The target is a DUF4402 domain-containing protein from Bacteroidota.

Target sequence: MKLKCLFAVIMLLLAAQTFRAQGQDMMYVEILNPFNFGKVAVTGWSGSVSIQVANGNFNRLATGDVVLKDVGYYSPATIQISLDKRAKNYKLTQIVPPNQVTLTRQSGSQTITISNITYWPVPNYHLLKHNPLTIYLGGTIQLSDYLTNPGGIYNGTMALTIVYE

Starting nanobody, numbered sequentially along the chain: QVQLQESGGGLVQAGGSLRLSCAASGTTVSDNSMGWYRQAPGKEREFVAAILVNGNTLYADSVKGRFTISRDNAKNTVYLQMNSLKPEDTAVYYCAVLTIIIGARNPKLYWGQGTQVTVSS

All structures and effects on binding described here are computed, and none has been measured.

I101P+I102Y is predicted to bind far worse than the starting design, which remains the template. In its CDR3, Ile101 rests on target Thr157 and Ala159, while Ile102 sits among Leu14, Val29, Ile31, Ile79 and Leu160 and hydrogen-bonds to Met158, backbone to backbone. The variant cannot be placed reliably. Proline may distort this pairing, or tyrosine may crowd the hydrophobic site.

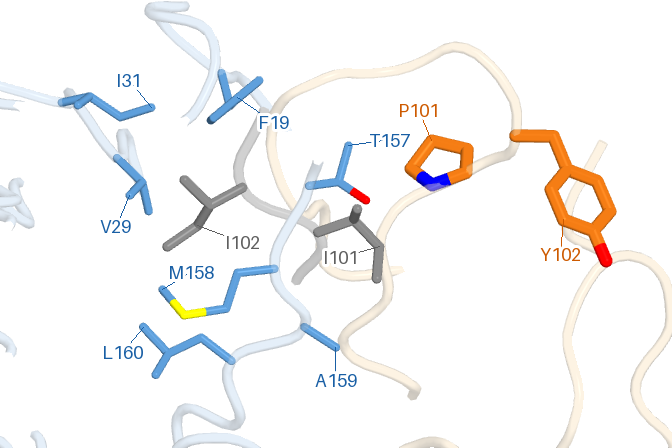
I101P+I102Y laid onto the template's pose, with old side chains gray, new ones orange and target residues, including Val29, Ile31 and Met158, blue. Each close-up shows one of several predicted models, with close polar atoms joined by dashes; the description keeps to bonds found in a majority of the models.

With I100M, predicted binding is weaker. The template's Ile100 contacts target Val29 and Ile162 and pairs with the backbone of Leu160. Methionine yields no dependable pose, suggesting that a branched, strand-favoring shape matters as well as hydrophobicity.

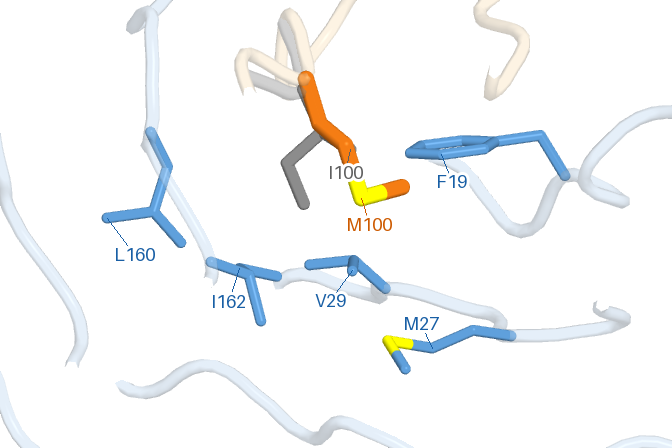
I100M beside target Val29, Leu160 and Ile162.

G103F comes out behind in the prediction. Binder Gly103 only grazes the target, around Ile31, Gly156 and Thr157, and with phenylalanine the pose becomes uncertain. The loop may need glycine's small size or flexibility here.

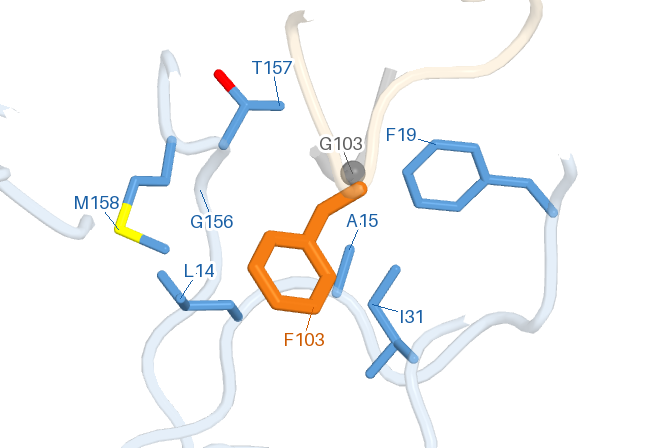
G103F near target Ile31, Gly156 and Thr157.

V97T+I101T+P107A is predicted to be advantageous and becomes the template. Thr97 brushes target Tyr164, where valine had no steady contact. Thr101 keeps target Thr157 but lets go of Ala159, and Ala107 retains little of proline's contact with Phe19. Elsewhere, binder Arg45 meets target Tyr90, Leu109 meets Phe19, and Trp111 hydrogen-bonds to Tyr164. The benefit may lie in these indirect gains, and no single mutation can be credited.

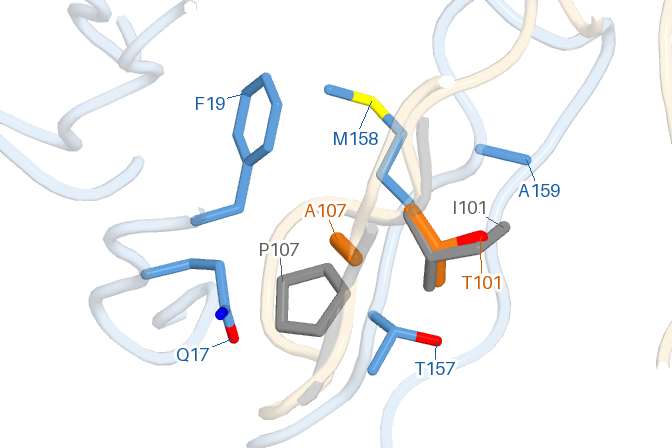
I101T and P107A with target Phe19, Thr157 and Ala159.

T99W+Y110L is far inferior by the score and has no trustworthy pose. Binder Thr99 lies against target Ala159 and hydrogen-bonds to Thr161, whereas Tyr110 has no steady partner. Tryptophan removes the hydroxyl and adds much bulk, making it the likelier cause, though this is not isolated.

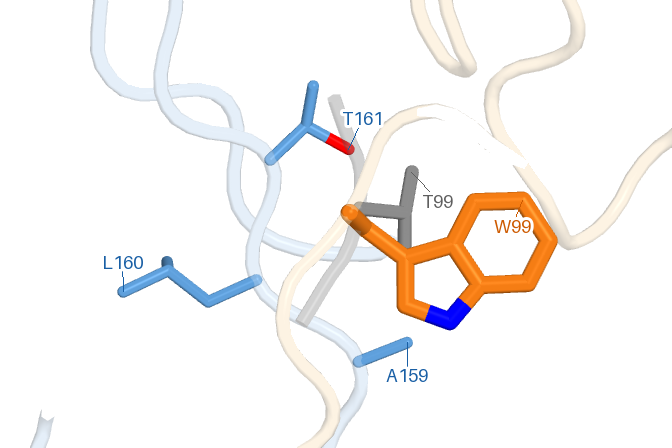
T99W against target Ala159, Leu160 and Thr161.

G103K+R105L is predicted to bind worse. Both original residues touch the target only lightly. In a different pose, Lys103 meets target Thr157, and Leu105 reaches target Phe35, Val101 and Met158 and pairs with the Gly156 backbone. These new contacts apparently do not make up for leaving the old arrangement.

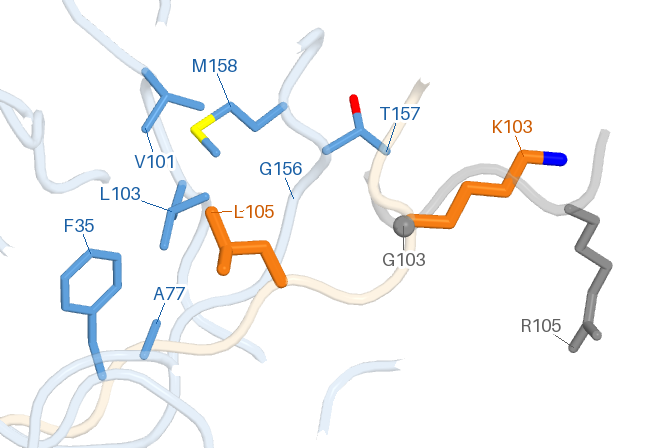
G103K+R105L near target Phe35, Val101 and Met158, with the old binder laid onto the new pose.

For L52F+I102K, predicted binding is much weaker, and the complex is left unresolved. Leu52 in CDR2 normally rests on target Val96. Lysine at binder position 102 would put a charge among target Val29, Ile31, Ile79 and Leu160, a plausible penalty whatever Phe52 contributes.

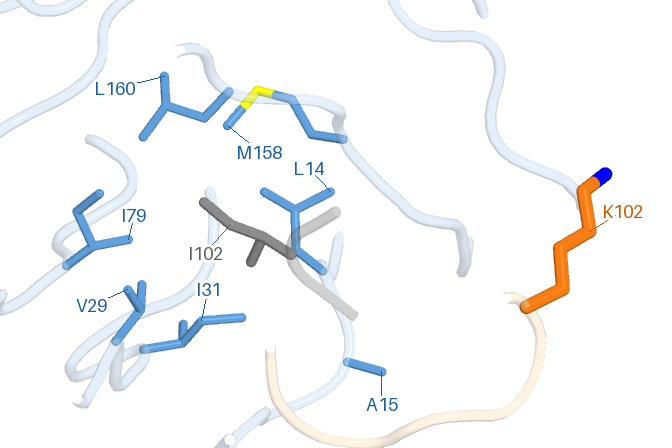
I102K laid onto the template's pose among target Val29, Ile31, Ile79 and Leu160.

K108Y+Y110I comes out far ahead in the prediction and is carried forward. Binder position 108 trades target Phe19 for Met26, whose flexible, nonpolar side chain suits an aromatic neighbor. Ile110 reaches target Gln22, where tyrosine had no steady contact. The pose shifts, giving binder Phe47 a backbone hydrogen bond to target Glu165 and bringing Leu52 against Thr161. The gain comes despite lost hydrogen bonds from binder Thr99 and Trp111, and despite Arg45 approaching the like-charged target Lys88.

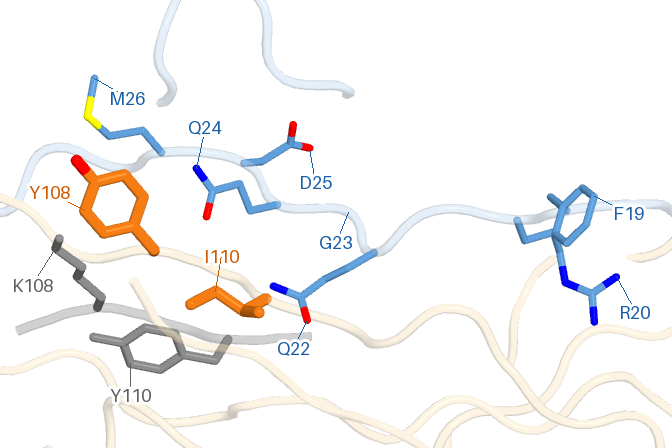
K108Y+Y110I alongside target Phe19, Gln22 and Met26.

S33Y+L109T is predicted to be very damaging, with no credible placement. Ser33 in CDR1 hydrogen-bonds to target Thr161, where tyrosine may not fit. Binder Leu109 pairs with the backbone of target Asp25 and nestles among Met27, Tyr90 and Tyr164, a site that threonine probably underfills.

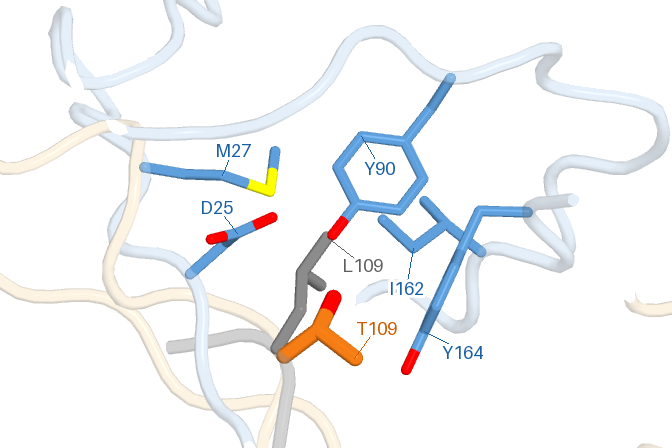
L109T laid onto the template's pose near target Met27, Tyr90 and Tyr164.

L109F alone is predicted to bind far worse. Phenylalanine keeps all of leucine's partners, yet binder Leu98 loses its side-chain contacts with target Ile162 and Val163, and Phe47 loses its bond to Glu165. The larger ring seems to fit at the expense of the surrounding interface.

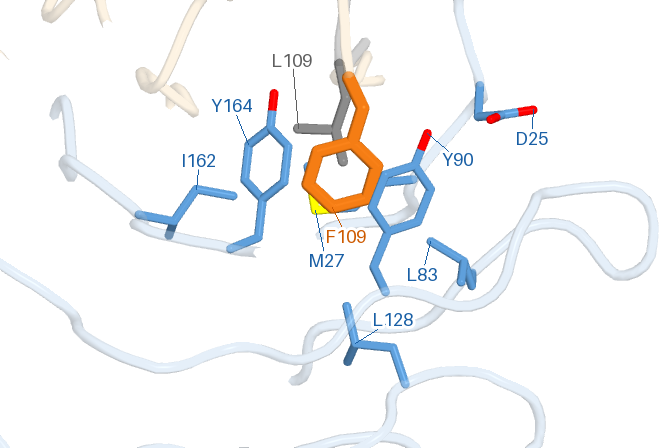
L109F among target Met27, Tyr90 and Tyr164.

With A107K, predicted binding is much weaker. The template's Ala107 makes a backbone hydrogen bond with target Met27, which lysine gives up for contact with Phe19. The pose shifts, and the same Leu98 and Phe47 contacts disappear from the binder. A small residue probably lets this stretch lie close to the target strand.

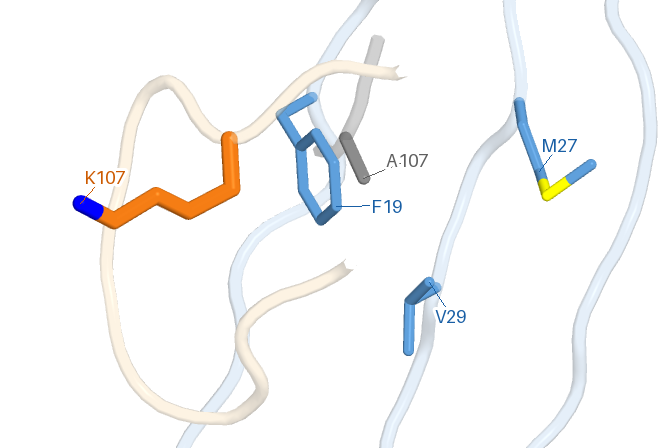
A107K near target Phe19, Met27 and Val29.

T101F+I102L+L109Y falls far behind in the prediction. In a shifted pose, Phe101 touches target Ala159 instead of Thr157, and Leu102 keeps its backbone bond but loses Val29 and Ile31. Tyr109 gains a hydrogen bond to the backbone of target Ile162 while abandoning Asp25, Met27 and Tyr90. Two hydrophobic anchors are thus less fully engaged, which may explain the drop.

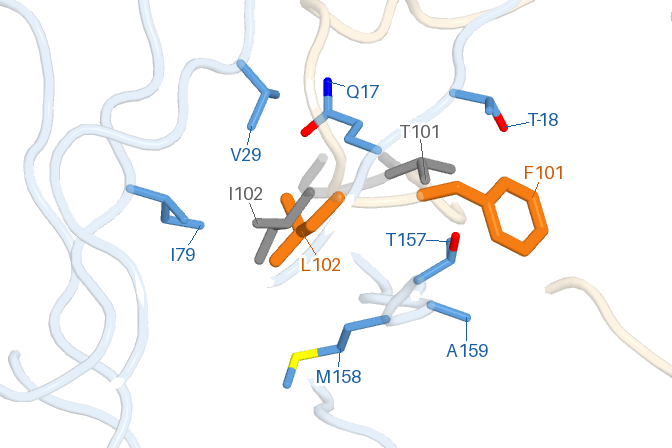
T101F and I102L with target Val29, Ile79, Thr157 and Ala159.

L58F+T101I is far inferior by the score. Phe58 in CDR2 settles on target Gln94, which leucine only skimmed, and Ile101 adds Ala159 to its Thr157 contact. However, binder Leu98 loses side-chain contact with target Ile162 and Val163, and Ile100 with Ile81. Peripheral gains appear to be a poor trade for central ones.

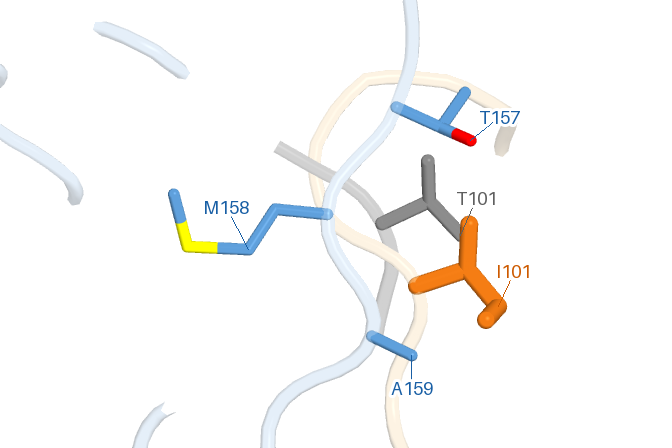
T101I beside target Thr157, Met158 and Ala159.

T99F+L109N is predicted to be severely damaging, and no reliable pose emerges. A bulky ring replaces the threonine over target Ala159, and a polar amide replaces the leucine among Met27, Tyr90 and Tyr164. Either could be responsible.

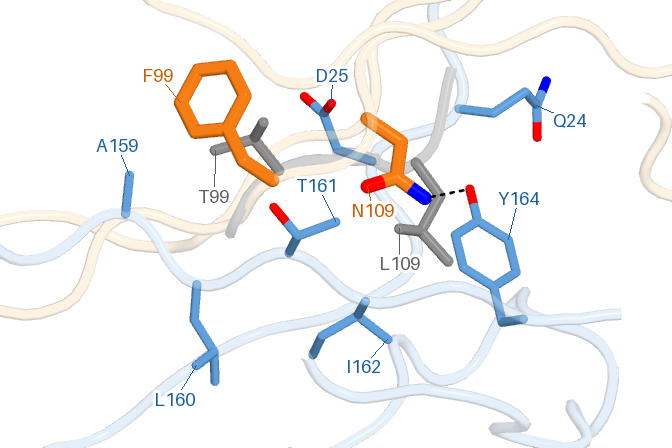
T99F+L109N with target Asp25, Ala159 and Tyr164.

L98F+A107V+I110L is predicted to bind worse. Phe98 keeps its backbone bond to target Ile162 but now rests only on Val163. Val107 exchanges the backbone bond to target Met27 for contact with Phe19 and Val29, and Leu110 loosens from Gln22. The shifted pose offers salt bridges from binder Glu44 to target Lys88 and from Arg45 to Asp25, but these apparently cannot offset the losses.

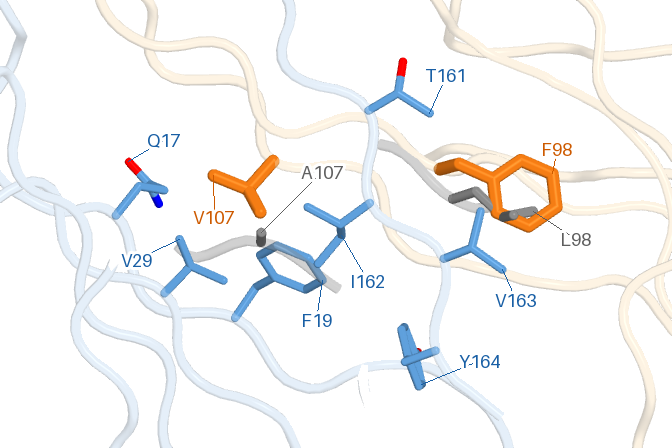
L98F and A107V near target Phe19, Val29, Ile162 and Val163.

L98I+T101I+L109A comes out well behind in the prediction, with a large drop and no settled pose. Alanine would leave the site between target Met27, Tyr90 and Tyr164 mostly empty, and Ile98 changes the shape presented to Ile162 and Val163. The separate effects, including that of Ile101, are unknown.

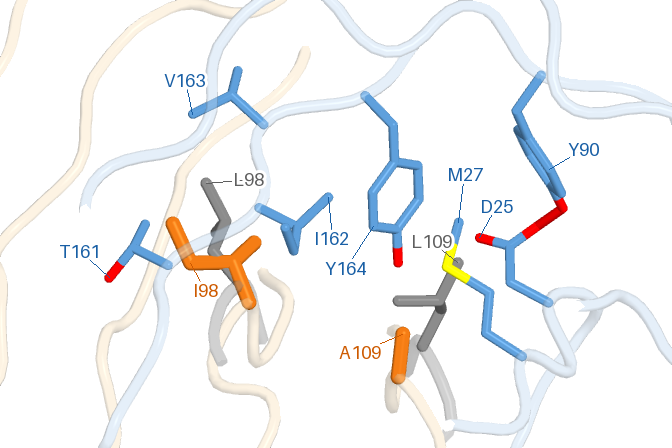
L98I and L109A with target Met27, Tyr90, Ile162 and Tyr164.

With A104R, predicted binding is stronger, and the variant becomes the template. Arginine, like alanine, only brushes target Val29, so its own contacts do not explain the gain. Instead, binder Arg105 takes over from Asn106 against target Tyr28 and forms a salt bridge with Glu30, while Gln113 reaches Ala21. The mutation may help by reshaping the loop.

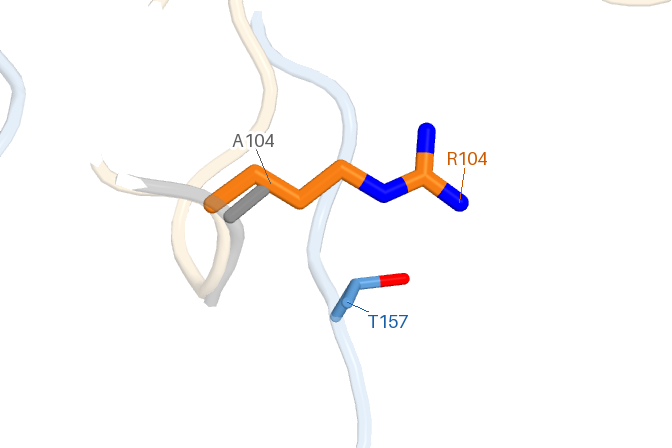
A104R with target Thr157.

N54L+G103I+R105V is predicted to bind far worse and cannot be placed with confidence. Binder Asn54 and Gly103 have only glancing contacts, but Arg105 lies on target Tyr28, pairs with the Val29 backbone and bridges to Glu30. Valine cannot supply that charge, and isoleucine may constrain the loop at position 103.

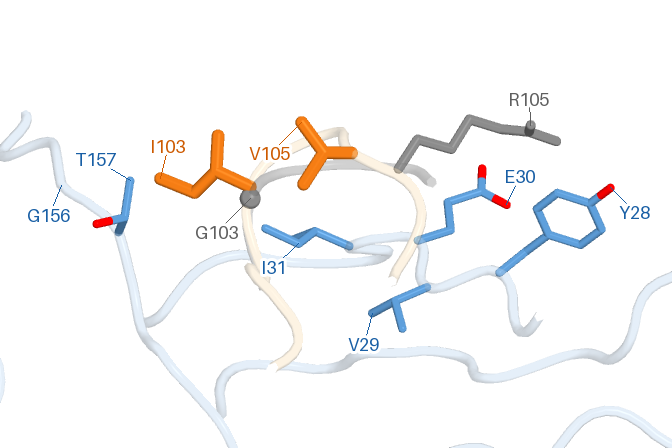
G103I and R105V near target Tyr28, Glu30 and Ile31.

The best design overall carries V97T+I101T+A104R+P107A+K108Y+Y110I. It has a confidently modelled interface and is predicted to bind far better than the starting nanobody.

Final sequence: QVQLQESGGGLVQAGGSLRLSCAASGTTVSDNSMGWYRQAPGKEREFVAAILVNGNTLYADSVKGRFTISRDNAKNTVYLQMNSLKPEDTAVYYCATLTITIGRRNAYLIWGQGTQVTVSS

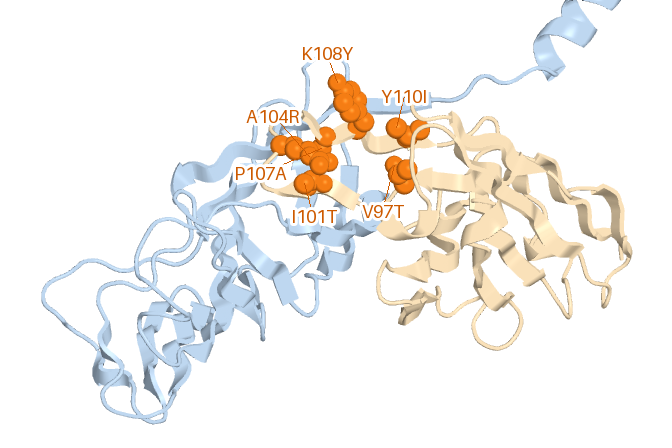
The final complex, with the target pale blue, the binder pale orange and the side chains that differ from the start as orange spheres.

The predictions favor a CDR3 that pairs its backbone with two target strands. Binder Leu98, Ile100 and Ile102 bond to target Ile162, Leu160 and Met158, while Arg105, Ala107 and Leu109 bond to Val29, Met27 and Asp25. The side chains that carry this interface are aliphatic and appear sensitive to shape: isoleucine at 100 and 102, and leucine at 98 and 109. Every variant replacing one of them scores worse, although only the changes at 100 and 109 are tested alone.

Around this core, the predictions favor small residues at binder positions 33, 99 and 107, glycine at 103, and arginine at 104 and 105, the latter facing target Glu30. Tyr108 against target Met26 and Ile110 against Gln22 are favored as a pair, and threonines at 97 and 101 as part of a group. They disfavor aromatic or polar replacements for the aliphatic anchors, added bulk at the small positions, and new peripheral contacts that cost backbone pairing or the fit of Leu98 against target Ile162 and Val163.